The target is a nucleotidyltransferase domain-containing protein from the PVC group of bacteria. Its site combines a helical face, bearing aromatic and charged side chains, with neighbouring strands and loops.

Target sequence: MDQNINGTIEEIKDRLVPDGIEKLILFGSHAYGTPTEDSDIDLLVVTADQEIPQSFSEKSKVYLRIARRVDDIRRRVPVDLIVHTHPMHEKFLELDSMFSREIRKKGRVIYEKDYASVA

Starting antibody Fv: VH: QVQLPESGPRLVKPSETLSLTCSVSGESIDSSNYFWTWIRQHPGKGLEWIGNIWYTGTSNYSPSLKTRLTISIDTSKNQFYLRLNSATAADTAVYYCARQHVLDEDDDDSGFAMDVWGQGTTVTVSS VL: DIVMTQSPLSLPVTPGEPASISCRSSQSRLSEYTVIEIDWYLQKPGQSPQLLIYLIFNRFSGVPDRFSGSGSGTYFTLKISRVEAEDVGVYYCMQFKRALETFGQGTKVEIK

Folding the sequences together gives this model.
């Protein structure tokens, strides 16, 4: 069955939560499709960083910091990884693209840090 | 000093199995630190990734070769192997093995790239 | 299905001058939302390939600082600030994605 996939997702979560991530979202076939053995684990990570990267180099550093935490897993299991800083993710949701709607409506939240209520 | 000599028959007949061995020296392959990789290079052409294997036997295969390809590992002999079934002339190439890091919590100078390569062995598929 | 396209395929150079090699990864619907991981290799004449740059920007141990990597979206560049005679050979970019590796077709650098 898919205990290996669920166990892999749990392992990824356990690697990233101590890094201080705010949210982990599963999308794609493992969240709302019909996964096959060759299907990717599609993940979106929201970090606690409070800046929008201003260059490709800055964006790449944020991505690679997260990707390196799970590189041994990513080399054994096909994983697609998207990494947003907090304000990147807010902007992504505001854009209301086809993909942002997919994440918002169909994404499965695996982990979410408690947010203070809007006061 | 890590070395990865490739060995096996230099001539393979069409429809037979192409079989190669990579013998690792200077380091144990019984380690979670590395994937062990096969790459080939057709005459006058570029590099083509074939696949890799982890010390547990977990492996990844190029989609174009997956149906004919088996990569295996024997940690007691410090070797890993390539088998490519139903060989054709299109499989004529120089075959390399390479070491690829799996990043642990300790940083290294190569990240996850292939930092050690064998010298290559030429395999010709011809009748 | 990933396709890595290198340009130029042949690059004659004069020692002391700069050189630039590009590599473009094919797009998918997710390309604009993620970072593409690229390594660069050099195969000198008669030798096995050797690692130059890993994870887009990082020089491998012993690689001279005249080599640098950069990228933007799906487009990646290897630069040699001042070419030396020992830099001749075929340069390959490689992309890691979903536990698979894909090489570009190579760029042959030679002294003219």
């Amino acid at each position: 069955m898919d205990q290996n996939i669920n166990g892999t997702i749990e392992e990824i979560k356990d690697r990233l939560v101590p890094d201080g991530i705010e949210k982990l979202i599963l999308f794609g076939s493992h969240a709302y499709g019909t996964p096959t053995e060759d299907s990717d684990i599609d993940l979106l990570v929201v970090t606690a960083d409070q800046e929008i990267p201003q260059s490709f180099s800055e964006k790449s550093k944020v991505y690679l910091r997260i990707a390196r935490r799970v590189d041994d897993i990513r080399r054994r299991v096909p994983v697609d990884l998207i990494v947003h800083t907090h304000p990147m993710h807010e902007k992504f949701l505001e854009l209301d693209s086809m993909f942002s709607r997919e994440i918002r409506k169909k994404g499965r939240v695996i982990y979410e840090k408690d947010y203070a209520s809007v006061a | 000093q890590v070395q990865l000599p490739e060995s096996g028959p230099r001539l393979v007949k069409p429809s037979e199995t192409l079989s190669l061995t990579c013998s690792v020296s200077g380091e144990s392959i019984d380690s979670s630190n590395y994937f062990w990789t096969w790459i080939r290079q057709h005459p006058g052409k570029g590099l083509e990734w074939i696949g890799n294997i982890w010390y547990t036997g977990t492996s990844n295969y190029s989609p174009s070769l997956k149906t004919r390809l088996t990569i295996s590992i024997d940690t007691s002999k410090n070797q890993f192997y390539l088998r490519l079934n139903s060989a054709t002339a299109a499989d004529t190439a120089v075959y390399y093995c390479a070491r690829q890091h799996v990043l642990d919590e300790d940083d290294d100078d190569s990240g996850f790239a292939m930092d050690v390569w064998g010298q290559g062995t030429t395999v010709t598929v011809s009748s | 299905d990933i396709v890595m396209t290198q340009s130029p395929l042949s690059l004659p150079v004069t020692p002391g001058e700069p050189a630039s090699i590009s590599c473009r990864s094919s797009q998918s619907r997710l390309s604009e939302y993620t970072v593409i991981e690229i390594d660069w290799y050099l195969q000198k004449p008669g030798q096995s390939p050797q690692l130059l740059i890993y994870l887009i920007f990082n020089r491998f141990s012993g690689v001279p600082d005249r080599f640098s990597g950069s990228g933007s979206g799906t487009y990646f560049t290897l630069k040699i600030s001042r070419v030396e005679a020992e830099d001749v050979g075929v340069y390959y970019c490689m992309q890691f994605k979903r536990a698979l590796e894909t090489f570009g077709q190579g760029t042959k650098v030679e002294i003219k």

Residues marked HC or LC belong to the binder's heavy or light chain, numbered sequentially along each; unmarked residues are the target's. Initially, HC sits around Arg75 and Arg76, while LC covers the helical face from Phe56 to Arg75, a hydrophobic patch around Phe99, and acidic Asp40 and Asp80. All structures and outcomes here are computed, and none has been checked by experiment.

The variant HC F35L + LC F57R is far less likely to bind than the start, by the model. HC Phe35 lay against Arg75 and Arg76, and LC Phe57 against Phe56, Ser57 and Ser60. The variant cannot be placed reliably. Losing either flat ring may be responsible, as may the added charge.

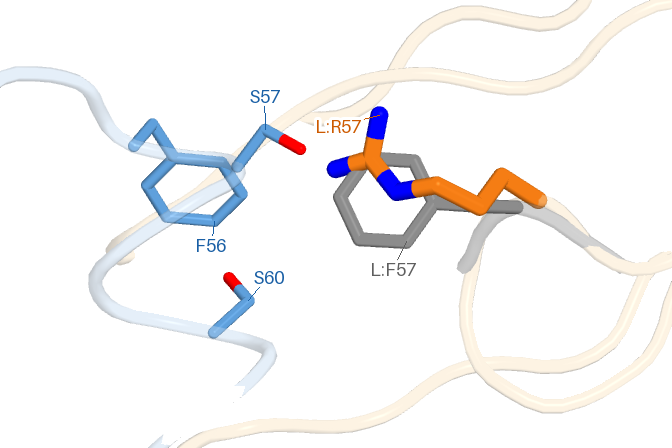
LC F57R laid onto the earlier pose near Phe56, Ser57 and Ser60, with the old side chain gray, the new one orange and target residues blue. Only one of the repeated predictions is pictured each time, with dashes for its possible hydrogen bonds; the text counts only contacts that most of the models share.

With LC Y33I + LC F96Y, the modelled interface deteriorates sharply, and no dependable pose emerges. LC Tyr33 covered Ile82, Phe92 and Phe99, while LC Phe96 rested on Arg74 and Arg75. Isoleucine may fill the hydrophobic patch poorly, or the new hydroxyl may crowd the arginines.

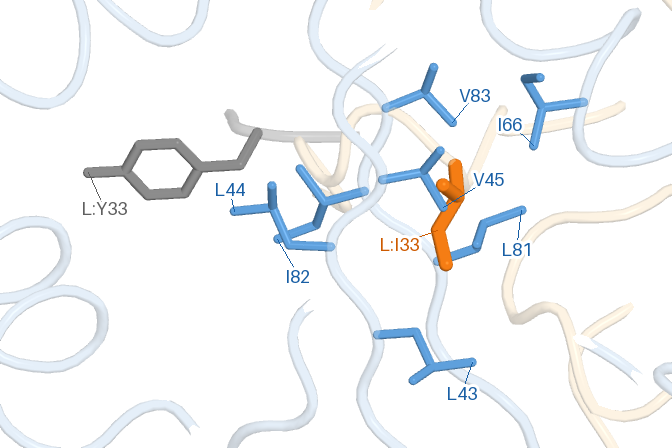
LC Y33I laid onto the earlier pose, with target residues including Leu81, Ile82 and Val83.

HC F112H alone makes predicted binding much less likely. HC Phe112 pressed against Asp71 and Arg75 and hydrogen-bonded to Arg75 through its backbone. Histidine only hydrogen-bonds to Asp71, and the pose shifts, separating HC Trp54 from Arg76, HC Val102 from Asp72 and LC Leu30 from Phe27. A polar bond apparently cannot replace the larger ring's packing.

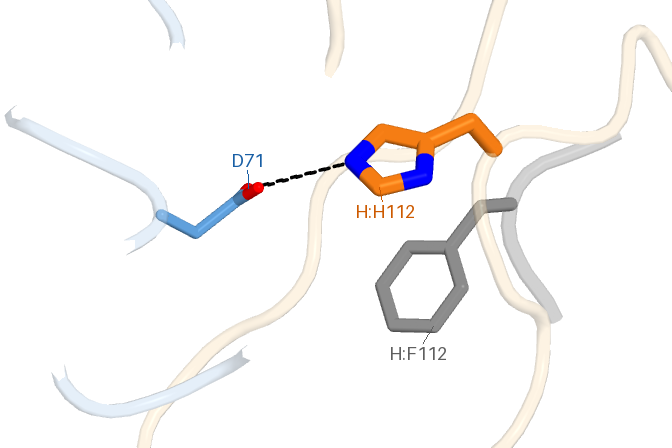
HC F112H beside Asp71, with the old binder laid onto the new pose.

LC V35I improves the modelled interface and becomes the incumbent. Valine touched Lys59, Ser60 and Tyr63; isoleucine keeps these partners and also reaches Phe56. Its extra carbon probably fills spare room along the helix while preserving the branched, nonpolar shape.

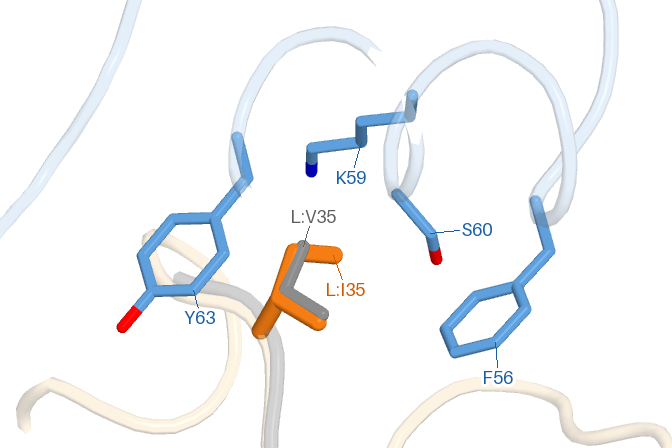
LC V35I with Phe56, Lys59, Ser60 and Tyr63.

When HC F112H is made on this new incumbent, the modelled interface again deteriorates greatly. Contacts with Arg68, Asp71 and Arg75 give way to a hydrogen bond with Asp71. HC Leu103 gains Leu64 and LC Ser72 gains Phe56, but HC Trp54 and HC Val102 again lose their partners, and LC Thr34 loses its bond to the Leu81 backbone. The repeat suggests that this ring helps seat the surrounding loops.

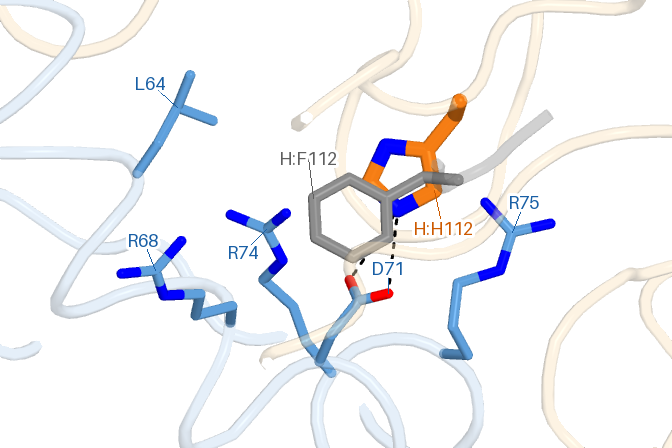
HC F112H among Leu64, Arg68, Asp71, Arg74 and Arg75.

HC F35Y leaves the binder far less likely to bind, by the model. The phenylalanine contacted Arg75, and adding just a hydroxyl leaves the pose uncertain. There may be no room or bonding partner for a polar group at the ring's tip.

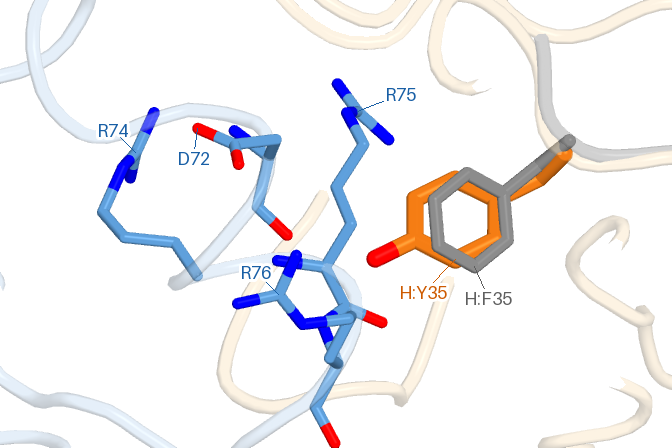
HC F35Y laid onto the earlier pose near Asp72, Arg74, Arg75 and Arg76.

LC I35R + LC E37I causes a large deterioration of the modelled interface, with no reliable placement. LC Ile35 fitted against the helix, while LC Glu37 hydrogen-bonded to Tyr63, touched Leu64 and formed a salt bridge with Arg74. Putting a positive charge near Lys59 and removing Arg74's acidic partner are both plausible costs.

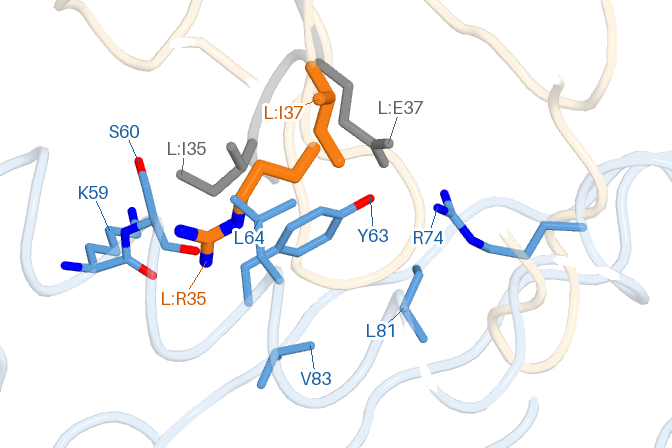
LC I35R + LC E37I laid onto the earlier pose, with target residues including Lys59, Tyr63 and Arg74.

For HC E105W + HC F112W, the model makes binding much less likely. HC Glu105 paired with Arg69, and HC Phe112 met Arg68, Asp71 and Arg75. The tryptophans cannot be located with confidence, so excess bulk and the lost charge pair remain competing explanations.

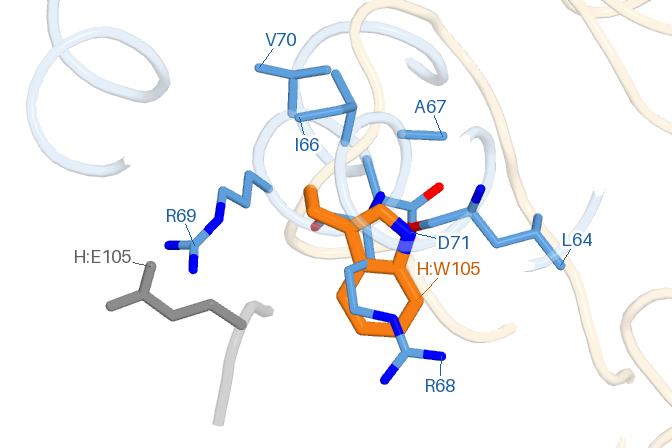
HC E105W laid onto the earlier pose, with target residues including Arg68, Arg69 and Asp71.

The modelled interface deteriorates severely with HC L103Q + LC Y33S + LC L55T. HC Leu103 lay against Arg68, with a backbone bond to Asp71; LC Tyr33 covered the Phe99 patch; and LC Leu55 met Leu64. Each swap reduces nonpolar surface, which may explain why no clear pose remains, though none can be singled out.

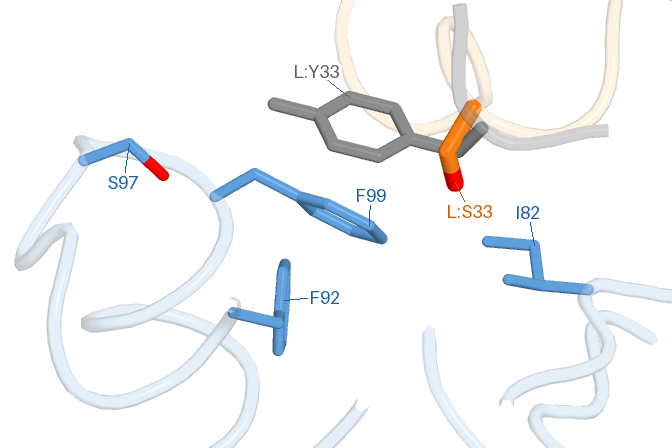
LC Y33S with Ile82, Phe92, Ser97 and Phe99.

HC Q100E + HC H101Y + LC E32Q is more likely to bind, by the model, and all three swaps are carried forward. The old residues only grazed the target. Now HC Glu100 forms a salt bridge with Arg75, and HC Tyr101 leans on Asp71 and hydrogen-bonds to it, while LC Gln32 stays marginal at Lys59. Arg68 gains bonds to HC Ser110 and LC Glu37. Meanwhile HC Val102 leaves Asp72, and HC Phe112 loses Arg68 and its backbone bond to Arg75. Better polar pairing along the helix could explain the gain, but no swap is isolated.

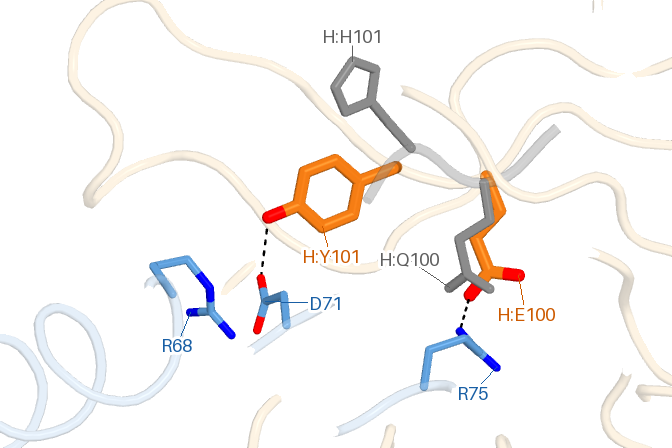
HC H101Y + HC Q100E with Arg68, Asp71 and Arg75.

HC E100D + HC D107N + LC R98K leaves the modelled interface about level, so the incumbent stays. The HC swaps lose salt bridges to Arg75 and Arg69, respectively, and Arg68 loses its new bonds, while LC Ile35 regains contact with Phe56. LC Lys98 reproduces the arginine's contact with Pro78 and its bridges to Asp40 and Asp80. Either positive side chain seems to serve there, and the lost HC bridges appear dispensable in this combination.

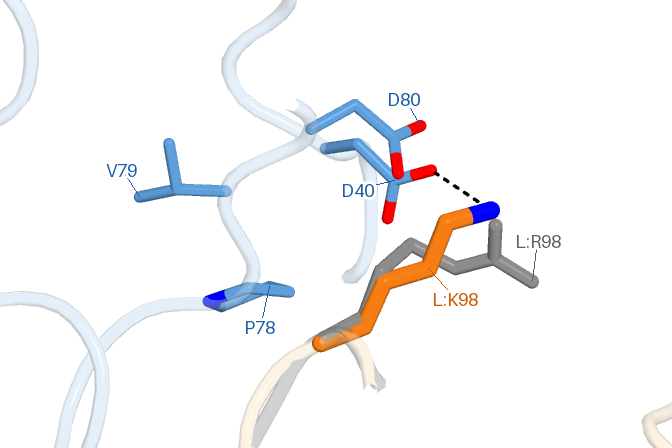
LC R98K with Asp40, Pro78, Val79 and Asp80.

With HC Y34A + LC E101Y, the modelled interface improves, giving a new incumbent. HC position 34 has no persistent target contact before or after, and LC Tyr101 replaces a salt bridge to Arg75 with a hydrogen bond. Relative to the previous incumbent, HC Phe35 gains Arg76 and LC Ile35 gains Phe56. However, HC Tyr101 leaves Asp71, HC Ser110 loses its bond to Arg68, and LC Glu37 approaches the like-charged Asp71. These mixed changes do not clearly explain the gain.

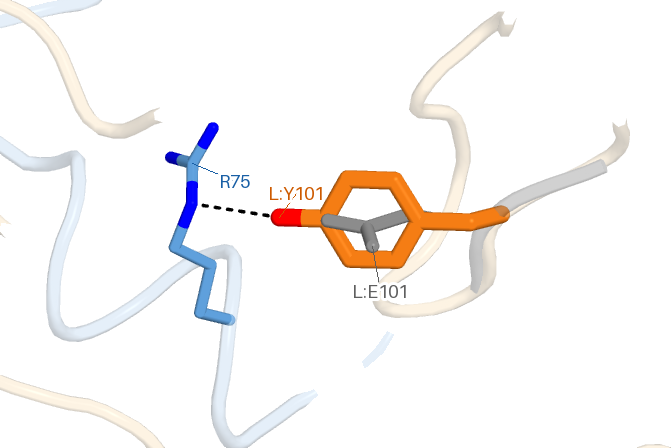
LC E101Y beside Arg75.

LC F57T + LC F96D + LC A99E makes binding far less likely, by the model. Threonine and aspartate fail to hold the surfaces their rings covered, around Phe56 and at Arg74 and Arg75, although LC Glu99 keeps Arg75 and adds Pro78. The pose shifts: HC Phe35 and HC Trp54 leave Arg76, and HC Phe112 leaves Asp71. New contacts, including a bridge from LC Lys97 to Asp40, do not compensate. Acids near these arginines seem a poor substitute for aromatic packing.

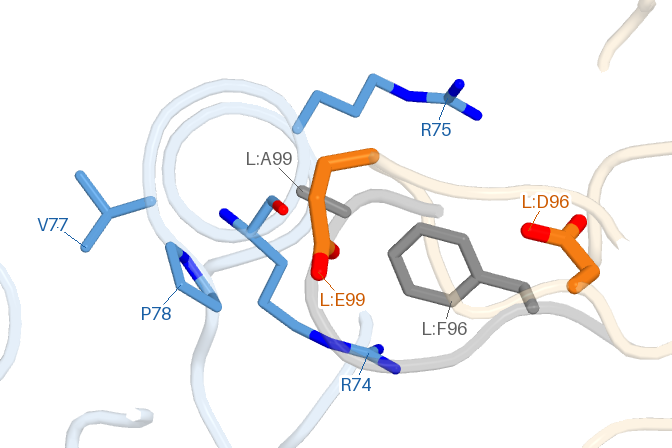
LC A99E + LC F96D with Arg74, Arg75, Val77 and Pro78.

Predicted binding is essentially unchanged by HC E100D + HC F112Y + LC R98K, and the incumbent is retained. The shorter HC Asp100 only brushes Arg75, and LC Lys98 again keeps the bridges to Asp40 and Asp80. HC Tyr112 preserves packing against Asp71 and Arg75 and adds Asp72, suggesting that a six-membered ring supplies what histidine lacked.

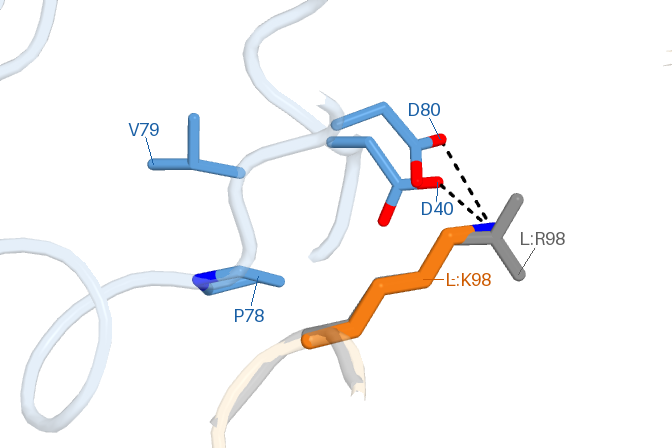
LC R98K beside Asp40, Pro78, Val79 and Asp80.

HC S31T + LC T34R is about as likely to bind as the incumbent, by the model, and is not adopted. HC position 31 makes no lasting contact either way. LC Arg34 exchanges threonine's bond to the Leu81 backbone for salt bridges with Asp42 and Asp80 and contact with Ile82. Elsewhere, HC Phe35 gains Asp72 and HC Lys66 pairs with Asp38, but LC Ile35 loses Phe56 and LC Tyr101 loses its bond to Arg75. The gains and losses may simply cancel.

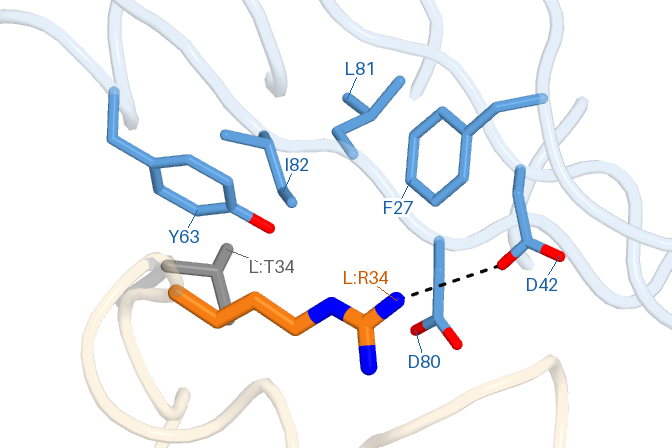
LC T34R with target residues including Asp42, Asp80, Leu81 and Ile82.

The best design is HC Y34A + HC Q100E + HC H101Y + LC E32Q + LC V35I + LC E101Y. Its interface is predicted with confidence, and by the model it is far more likely to bind than the start.

Final sequence: VH: QVQLPESGPRLVKPSETLSLTCSVSGESIDSSNAFWTWIRQHPGKGLEWIGNIWYTGTSNYSPSLKTRLTISIDTSKNQFYLRLNSATAADTAVYYCAREYVLDEDDDDSGFAMDVWGQGTTVTVSS VL: DIVMTQSPLSLPVTPGEPASISCRSSQSRLSQYTIIEIDWYLQKPGQSPQLLIYLIFNRFSGVPDRFSGSGSGTYFTLKISRVEAEDVGVYYCMQFKRALYTFGQGTKVEIK

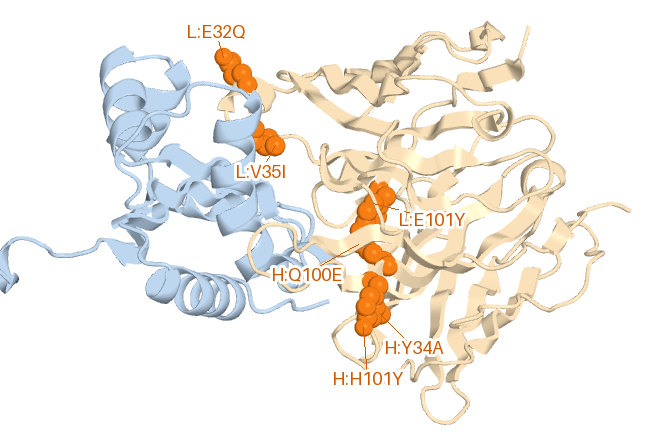
The whole final complex, with the target pale blue, the binder pale orange and side chains that differ from the start as orange spheres.

The predictions favor aromatic packing around Arg74, Arg75 and Arg76: phenylalanine at HC 35 and LC 96, and phenylalanine or tyrosine at HC 112, alongside HC Trp54. On the rest of the helical face they favor LC Ile35, LC Leu55 and LC Phe57, with LC Tyr33 covering the Phe99 patch. Support is firmest at HC 35, HC 112 and LC 35, where swaps were made alone.

Among polar contacts, the favored design keeps acidic LC Glu37 at Tyr63 and Arg74, and a positive side chain at LC 98 facing Asp40 and Asp80. HC Glu100 and LC Tyr101 also engage Arg75, though neither bond appears essential. The predictions argue against histidine at HC 112, tyrosine at HC 35, and combinations that trade packed rings or nonpolar side chains for small polar or charged ones, even where the target offers an opposite charge.